# Mutating an antibody against a DUF2188 domain

The target was a DUF2188 domain-containing protein from unclassified Betaproteobacteria, possibly one domain of a larger chain. Its site spanned several strands and loops, mixing charged side chains with hydrophobic patches. The binder was an antibody Fv, numbered sequentially along each chain.

Target: MAGSAPLLSVAPTKDGVWQVNERGPSRMAVAYFPSKWGAMRHAVRVAKAKRRCRVAVLEDDGRVRLSRDYDNPDPSEVEIP

Starting antibody: VH: QVQLQQPGAELVKPGASVKLSCKASGYSFTGYYMNWVKQRPGQGLEWIGNIYPLFGSTHYNEKFKNKATLTVDTSSSTAYMQLSSLTSDDSAVYYCANGNGGLDYWGQGTLVTVSA VL: DIVMTQAAPSVPVTPGESVSISCRSSKSLLHSSGLTLLYWFLQRPGQSPQLLIYRASKRNSGVPDRFSGSGSGTAFTLRISRVEAEDVGVYYCLQDLELPFTFGAGTKLELK

Predicted complex (target, then binder):
């Protein structure tokens, strides 16, 4: 079976505007950002708030350029020596 | 160039179901929402819902939540809409449309006629 | 649901004249990104809708410059200068700010 499906996508739209889409139901249709880096910053922030999250970054034609996995263990589970 | 190919017509009986297809080409299918729009004869446009092929995630207009089911087959770059429990109110042209910040590209539409 | 209102169901026009088509939304279409999520479509007789204007004021690729969009917030206008016979059809506005996406009822541009 394939690994986990992405939970977030970061994709370009017209005129240098980017969107971030999250798997699952949403009350708002699209999160828009005026730059790729703003969109990426937002996606990484959301991904780091989740226990596990795969982020797909897309090309202009909709093809997945790369995927990144975030595994963020609960800080309360970390033991300090 | 982006193309969305839909069959031209479907003739179906009341109470049956129909599965409409929309075959995409000229772009990578997975990264853009595919939308479905209804237009009754002589009437305006009504958004049914959409699907994001990368996730398989759907959004439905509440009006169509119990009528339409949206799916995709990413291996064939084809989106589907199944319409269930057909009545004469379902007779319409159904469009698929996609785009990267609007409905840039439209299929030619499938005319569904529900007739006893 | 955001209600999109096109008050005029039809507008008669003579080729060469200029015309404006109005659309109002029940809620501001200004997104937090600064984009205004309003779109204009033309459906010519027997054809699929085609995108004319996106984000309130930007012409889609291949759309002649006699088409222009303006407006903000809740009030929007499509202007067509020097109307040509091929411009006849039904014009729709659309919002994609909130689900469900909603169209106006359409304004039919007819030759006198």
């Amino acid at each position: 079976m394939a690994g986990s499906a992405p939970l977030l996508s970061v994709a370009p739209t017209k005129d240098g505007v980017w969107q971030v889409n999250e798997r699952g139901p949403s009350r708002m249709a699209v999160a828009y950002f005026p730059s790729k880096w703003g969109a990426m910053r937002h996606a990484v922030r959301v991904a780091k708030a989740k226990r596990r999250c795969r982020v797909a970054v897309l090309e202009d034609d909709g093809r997945v350029r790369l995927s990144r996995d975030y595994d963020n263990p609960d800080p309360s589970e970390v033991e300090i020596p | 160039q982006v193309q969305l190919q839909q069959p031209g017509a479907e003739l179906v009986k009341p109470g049956a179901s129909v599965k409409l297809s929309c075959k995409a080409s000229g772009y990578s299918f997975t990264g853009y929402y595919m939308n479905w729009v209804k237009q009754r004869p002589g009437q305006g446009l009504e958004w049914i819902g959409n699907i994001y092929p990368l996730f398989g995630s759907t959004h439905y207009n509440e009006k169509f939540k119990n009528k339409a089911t949206l799916t995709v087959d990413t291996s064939s770059s084809t989106a589907y809409m199944q319409l269930s429990s057909l009545t004469s109110d379902d007779s319409a042209v159904y469009y698929c449309a996609n785009g990267n910040g609007g409905l840039d590209y439209w299929g030619q539409g499938t005319l569904v006629t529900v007739s006893a | 649901d955001i209600v999109m209102t096109q008050a005029a169901p039809s507008v008669p026009v003579t080729p060469g004249e200029s015309v404006s088509i109005s659309c109002r939304s029940s809620k501001s279409l200004l997104h937090s990104s600064g984009l205004t999520l309003l779109y204009w479509f033309l459906q010519r007789p027997g054809q699929s809708p085609q995108l004319l204007i996106y984000r309130a004021s930007k012409r889609n690729s291949g759309v002649p410059d006699r088409f222009s969009g303006s407006g903000s917030g809740t009030a929007f206008t499509l202007r067509i200068s020097r109307v040509e016979a091929e411009d006849v059809g039904v014009y729709y506005c659309l919002q994609d700010l909130e689900l469900p996406f909603t169209f106006g009822a359409g304004t039919k541009l007819e030759l006198k």

All structures and binding outcomes here were computed, not measured. Each design added mutations to the current lead, initially the starting antibody, and was compared with it.

## Design 1

Heavy-chain p.Phe55Tyr with light-chain p.Asp96Phe read as a probable large loss in predicted affinity. Phe55, in CDR-H2, had packed against target Pro6–Ser9 and Asn21–Arg23, while Asp96, in CDR-L3, had grazed target Ala29 and Tyr32. The variant had no reliable pose. An added hydroxyl may have suited that close packing poorly, but either mutation could have been responsible. Neither was kept.

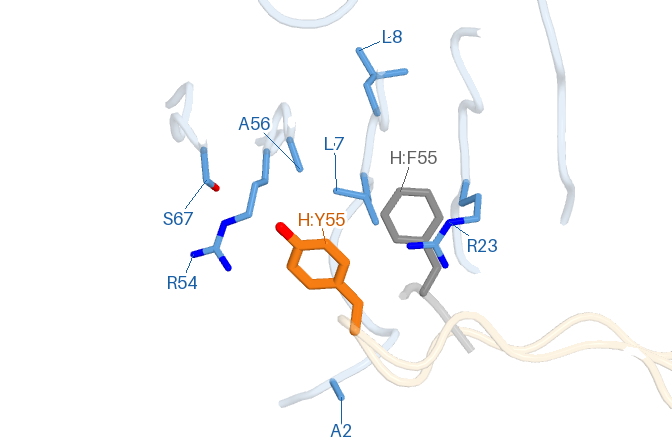
Heavy-chain p.Phe55Tyr, with the old side chain gray, the new one orange, and target residues including Leu7, Leu8 and Arg23 blue. In every panel, a dashed line is a polar contact in that particular model; the text follows the consensus of the predictions, so the two can differ.

## Design 2

Heavy-chain p.Phe55Met with light-chain p.Tyr54Trp was flagged for a large predicted affinity loss. Methionine replaced the flat ring spanning the target's Pro6–Ser9 segment with a flexible chain. Tryptophan enlarged a framework residue that had packed on target Lys14 and Asp15 and hydrogen-bonded to Asp15. With the binding mode unresolved, the new contacts were unknown. The lead stood.

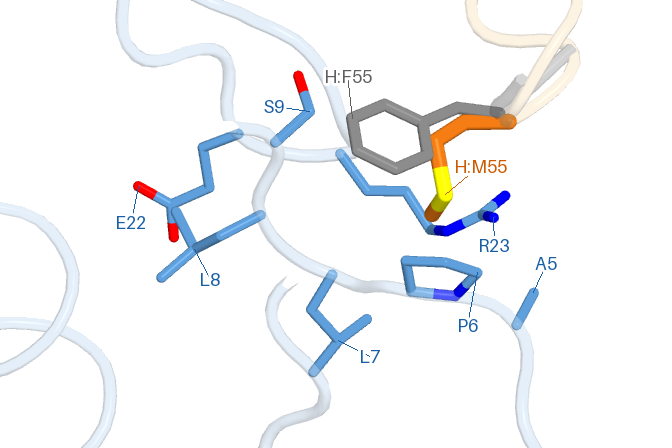
Heavy-chain p.Phe55Met, overlaid on the earlier pose, with target Pro6–Ser9, Glu22 and Arg23.

## Design 3

The form carrying heavy-chain p.Ser28Asp and light-chain p.Tyr39Met was predicted to grip less tightly. Ser28, in CDR-H1, had formed a backbone-to-backbone hydrogen bond with target Asp61 and packed on Gly62. Tyr39 had only brushed target Tyr32. Aspartate might have been repelled by Asp61, though no dependable structure emerged to show this. Both mutations were dropped.

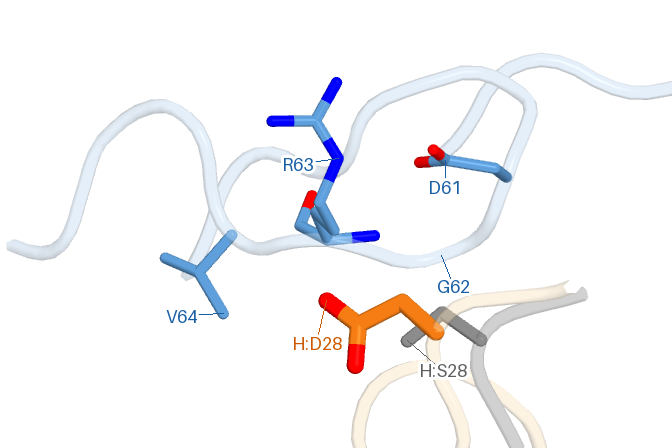
Heavy-chain p.Ser28Asp beside target Asp61, Gly62, Arg63 and Val64.

## Design 4

Following heavy-chain p.Ser28Ile and light-chain p.Tyr54Arg, the antibody was expected to bind far less tightly. Branched isoleucine might have disturbed the backbone pairing with target Asp61. Arginine could in principle pair with target Asp15, but it also brought positive charge near Lys14. The complex could not be modelled with confidence, and the lead was unchanged.

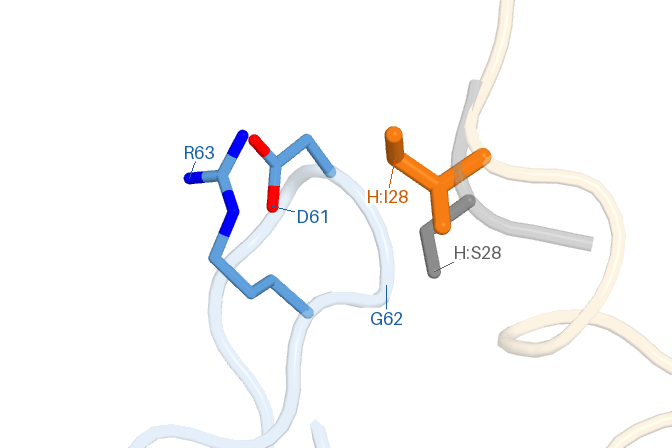
Heavy-chain p.Ser28Ile beside target Asp61, Gly62 and Arg63.

## Design 5

With heavy-chain p.Gly101Val and light-chain p.Lys58Tyr, predicted binding moved sharply downward. Gly101, in CDR-H3, had lightly touched target Tyr32, as Lys58, in CDR-L2, had touched target Asp15. Those faint contacts explained little, and the variant's placement was uncertain. Glycine permits backbone shapes that valine resists, which may have mattered. The pair was discarded.

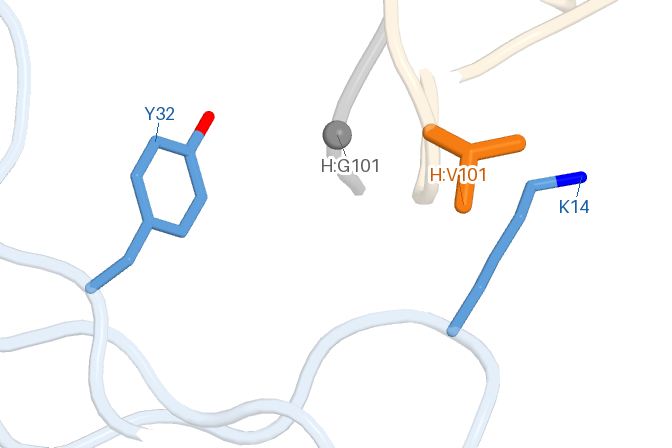
Heavy-chain p.Gly101Val, overlaid on the earlier pose, with target Lys14 and Tyr32.

## Design 6

Heavy-chain p.Tyr32Leu with light-chain p.Glu98Asp improved predicted binding. Heavy-chain Tyr32 had hydrogen-bonded to the backbone of target Asp60 and packed on Gly62, while light-chain Glu98 had grazed target Met28. Neither replacement touched the target steadily.

Instead, heavy-chain Tyr33 gained packing on target Asn21, and heavy-chain Asn100 gained a backbone-to-backbone hydrogen bond with target Lys14. The smaller side chains perhaps let neighbouring residues settle closer, although their separate effects were unknown. This design became the current lead.

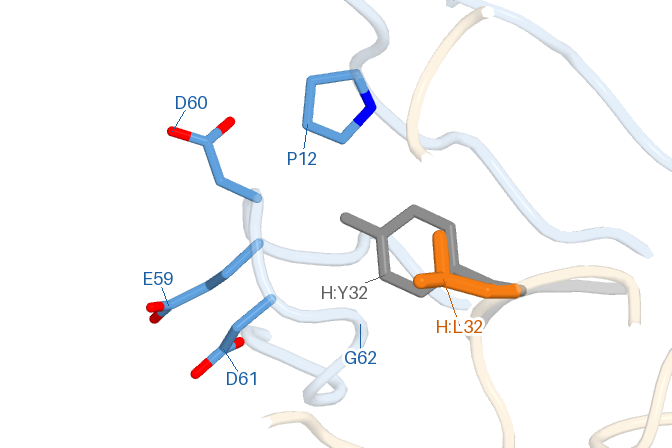
Heavy-chain p.Tyr32Leu with target Pro12 and Glu59–Gly62.

## Design 7

Heavy-chain p.Tyr52His and p.Leu54Val, both in CDR-H2, probably cost a great deal of affinity, by prediction. Tyr52 had hydrogen-bonded to target Ser9 and packed on Ser9 and Asn21, while Leu54 had skimmed Ser9. No trustworthy pose was found. Histidine can hydrogen-bond too, but may have been too short to reach. Neither mutation was carried forward.

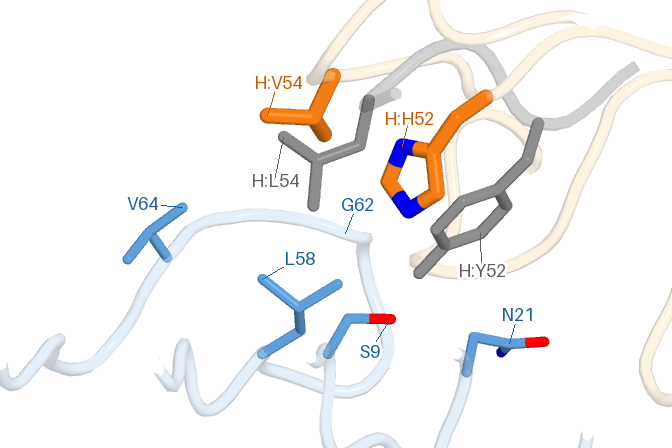
Heavy-chain p.Tyr52His and p.Leu54Val with target residues including Ser9, Asn21 and Leu58.

## Design 8

Heavy-chain p.Ser57Glu with p.Asn100Asp drew a flag for much weaker predicted binding. Ser57 had hydrogen-bonded to the backbone of target Gly24. Asn100 had packed on target Thr13 and bonded to the backbones of Lys14 and Asp60. Carboxylates cannot normally donate hydrogen bonds to backbone carbonyls, a possible explanation that the ill-defined complex could not confirm. The lead stayed.

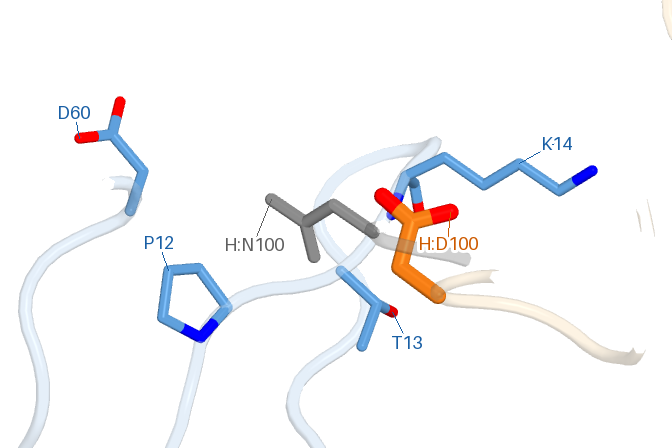
Heavy-chain p.Asn100Asp with target Pro12, Thr13, Lys14 and Asp60.

## Design 9

The heavy-chain p.Gly31Glu and p.Phe55Leu form had a far looser predicted grip. Gly31 had just reached target Leu58 and Gly62, and glutamate added bulk and charge there. Leucine kept position 55 hydrophobic but offered less surface to the target's Pro6–Ser9 and Asn21–Arg23 segments. The design found no settled pose and was set aside. Every Phe55 substitution so far had fared badly, though always alongside another mutation.

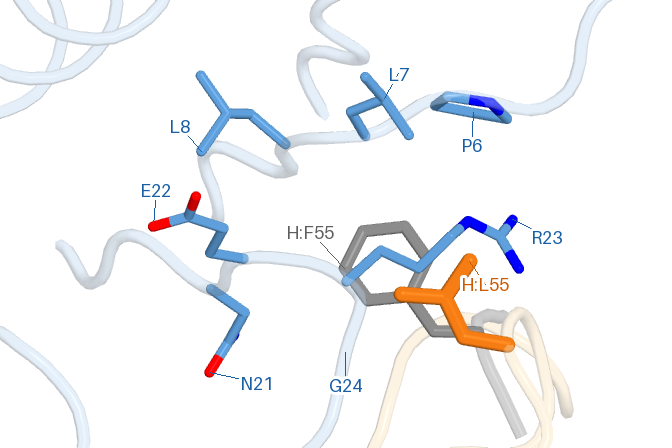
Heavy-chain p.Phe55Leu, overlaid on the earlier pose, with target Pro6–Leu8 and Asn21–Gly24.

## Design 10

After heavy-chain p.Tyr52Phe and light-chain p.Leu37Ile, expected binding was much weaker. Phenylalanine kept the ring but lacked the hydroxyl for bonding to target Ser9. Isoleucine shifted the branch point of a CDR-L1 side chain that had packed on target Tyr32. Either subtle change could have spoiled the fit, and the model gave no firm arrangement. Both were rejected.

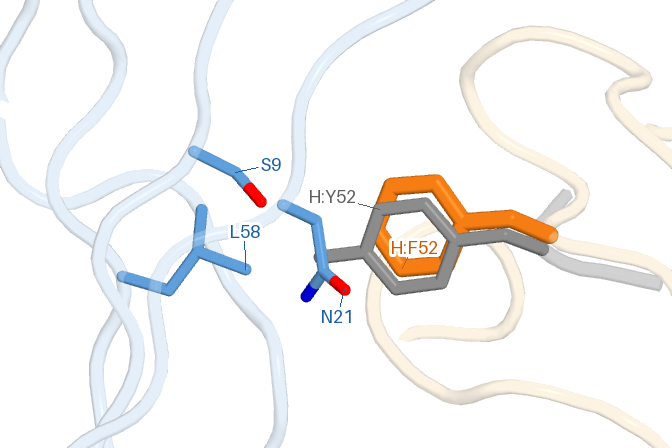
Heavy-chain p.Tyr52Phe, overlaid on the earlier pose, with target Ser9, Asn21 and Leu58.

## Design 11

For heavy-chain p.Gly101Asn with light-chain p.Tyr54Phe, the predicted direction was steeply downward. Gly101 now lay lightly against target Thr13 and Lys14, perhaps with little room for a side chain. Phenylalanine removed the hydroxyl available to target Asp15. Without a credible pose, neither effect could be checked, and the lead was retained.

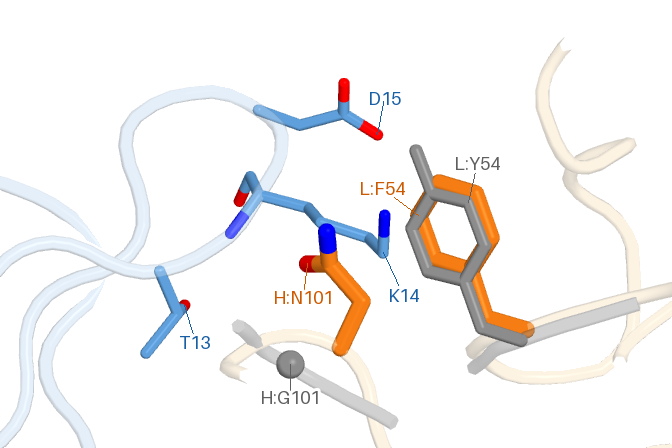
Light-chain p.Tyr54Phe and heavy-chain p.Gly101Asn, overlaid on the earlier pose, with target Thr13, Lys14 and Asp15.

## Design 12

Light-chain p.Ser33Arg with p.Tyr54Met strengthened predicted binding. Ser33, in CDR-L1, had only grazed target Tyr32, Phe33 and Pro34, whereas the long arginine packed on Phe33 and Pro34. Met54 still packed on target Asp15 but gave up tyrosine's hydrogen bond and its contact with Lys14. That bond was therefore dispensable here, and flexible, uncharged methionine may have fitted where tryptophan, arginine and phenylalanine had not.

Nearby, light-chain Arg55 traded hydrogen bonds to target Thr13 and Lys14 for a salt bridge with Asp15. Heavy-chain Asn100 lost its backbone bond to target Lys14 but packed on Gln19, and heavy-chain Asp104 gained packing on Lys14. Both mutations entered the current lead, with the credit undivided.

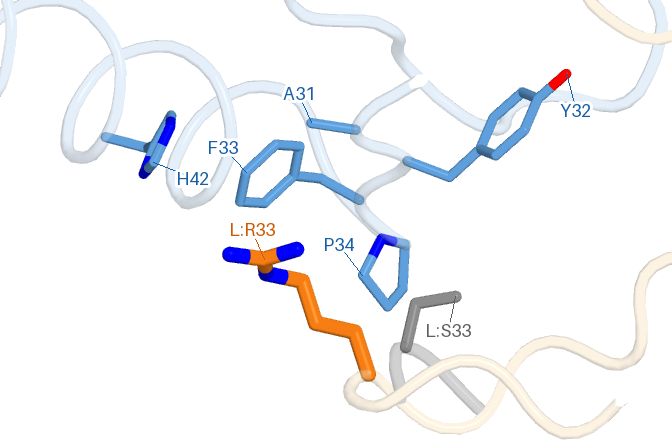
Light-chain p.Ser33Arg with target Ala31–Pro34 and His42.

## Design 13

Light-chain p.Arg55Val with p.Asp98Leu read as a likely large drop in computed affinity. Arg55, in CDR-L2, had formed a salt bridge with target Asp15, and Asp98 had brushed target Ala29. Neither new residue made lasting contact. Light-chain Asp96 and Leu99 also lost their packing on target Tyr32 and Ala29, respectively. The broken charge pair and loosened CDR-L3 plausibly both contributed. The lead stood.

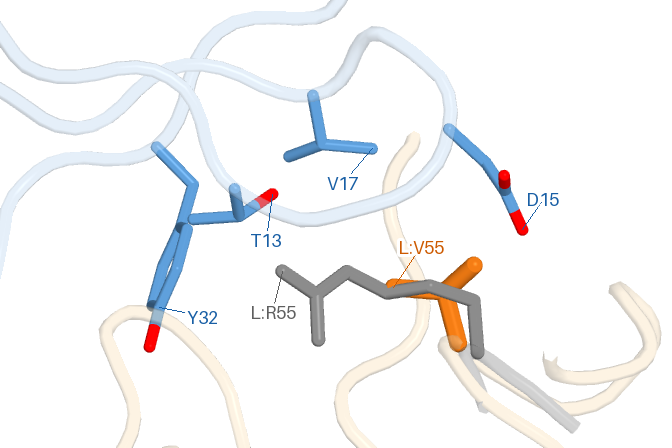
Light-chain p.Arg55Val with target Thr13, Asp15, Val17 and Tyr32.

## Design 14

Heavy-chain p.Asp104Ile with light-chain p.Arg33Lys was flagged for a large loss in modelled affinity. Isoleucine could not reproduce the salt bridge between Asp104, in CDR-H3, and target Lys14. Lysine kept arginine's charge but lacked its flat guanidinium group, which may have helped it pack on target Phe33 and Pro34. The variant could not be placed reliably and was dropped.

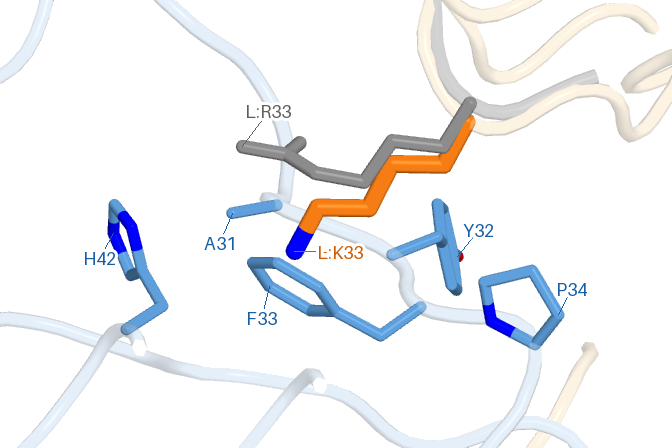
Light-chain p.Arg33Lys, overlaid on the earlier pose, with target Ala31–Pro34 and His42.

## Design 15

The light-chain p.Arg33Leu and p.Asp98Tyr form was predicted to hold the target far less tightly. Leucine was hydrophobic but perhaps too short to cover target Phe33 and Pro34. Tyrosine added a bulky ring where Asp98 had scarcely met target Ala29. The pose was indeterminate, and neither mutation was kept.

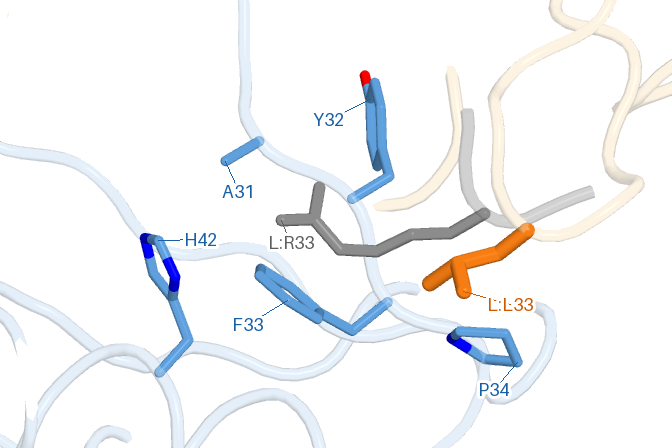
Light-chain p.Arg33Leu, overlaid on the earlier pose, with target Ala31–Pro34 and His42.

## Design 16

Following light-chain p.Asn60Glu and p.Leu99Phe, the antibody was expected to bind more tightly. Asn60, in CDR-L2, had hydrogen-bonded to target Lys14, whereas glutamate packed against it and formed a salt bridge. Phe99, in CDR-L3, kept leucine's packing on target Met28 and Ala29 and extended it to Val30.

Heavy-chain Asp104 lost its salt bridge to target Lys14, while heavy-chain Tyr105 gained a hydrogen bond to that lysine. Heavy-chain His59 newly packed on target Ser26, and light-chain Arg33 bonded to the backbone of target Tyr32. Charge pairing and broader hydrophobic coverage may both have helped. This became the current lead.

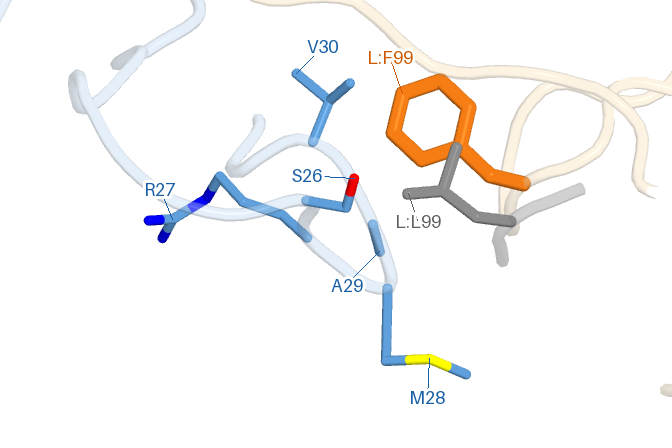
Light-chain p.Leu99Phe with target Ser26–Val30.

## Design 17

Heavy-chain p.Tyr52Gln with light-chain p.Glu60Tyr sent predicted binding sharply down. Glutamine lacked the ring that had packed on target Ser9 and Asn21, and tyrosine lacked the charge that had paired with target Lys14. Either loss might have mattered, but no convincing pose emerged. The lead was unchanged.

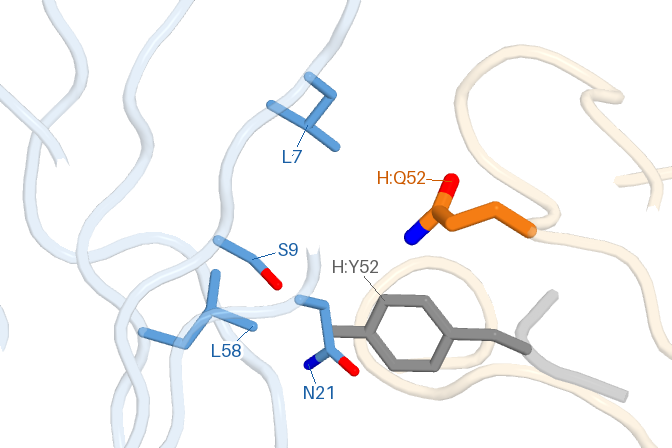
Heavy-chain p.Tyr52Gln with target Leu7, Ser9, Asn21 and Leu58.

## The best design

Design 16 was best overall, with far better predicted binding than the start and a moderately confident interface. It carried heavy-chain p.Tyr32Leu and light-chain p.Ser33Arg, p.Tyr54Met, p.Asn60Glu, p.Glu98Asp and p.Leu99Phe.

Final antibody: VH: QVQLQQPGAELVKPGASVKLSCKASGYSFTGLYMNWVKQRPGQGLEWIGNIYPLFGSTHYNEKFKNKATLTVDTSSSTAYMQLSSLTSDDSAVYYCANGNGGLDYWGQGTLVTVSA VL: DIVMTQAAPSVPVTPGESVSISCRSSKSLLHSRGLTLLYWFLQRPGQSPQLLIMRASKRESGVPDRFSGSGSGTAFTLRISRVEAEDVGVYYCLQDLDFPFTFGAGTKLELK

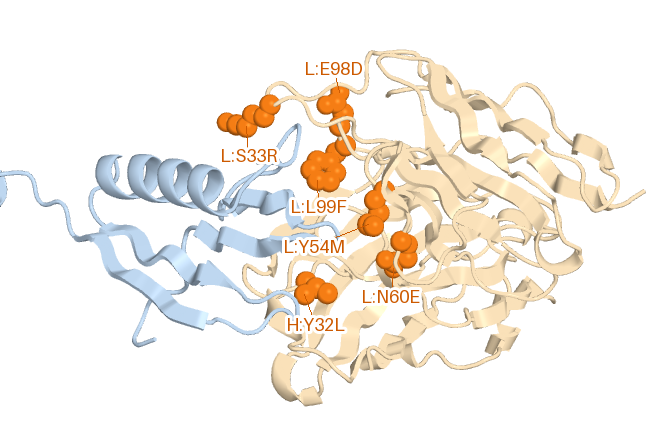
The final complex, with the target pale blue, the antibody pale orange and side chains differing from the start as orange spheres.

## What this target wants

Mutations always came in pairs, so each positional preference was an inference.

On the heavy chain, the predictions favored Phe55 for broad packing across target Pro6–Ser9 and Asn21–Arg23, and Tyr52, with both ring and hydroxyl, at target Ser9 and Asn21. They also favored small Ser28 beside target Asp61, neutral Asn100, and glycine at 101.

On the light chain, they favored long Arg33 over target Phe33 and Pro34, aromatic Phe99 along target Met28–Val30, and flexible Met54 beside the target's Lys14–Asp15 loop. That loop suited complementary charges, with light-chain Glu60 near Lys14 and Arg55 near Asp15. Light-chain His31, Leu35, Leu37 and Asp96 surrounded target Tyr32.

The predictions disfavored even conservative swaps at heavy-chain 52 and 55, new acids at heavy-chain 28, 31, 57 and 100, bulky hydrophobic residues at light-chain 98, and removing the charged partners of the target's Lys14–Asp15 loop.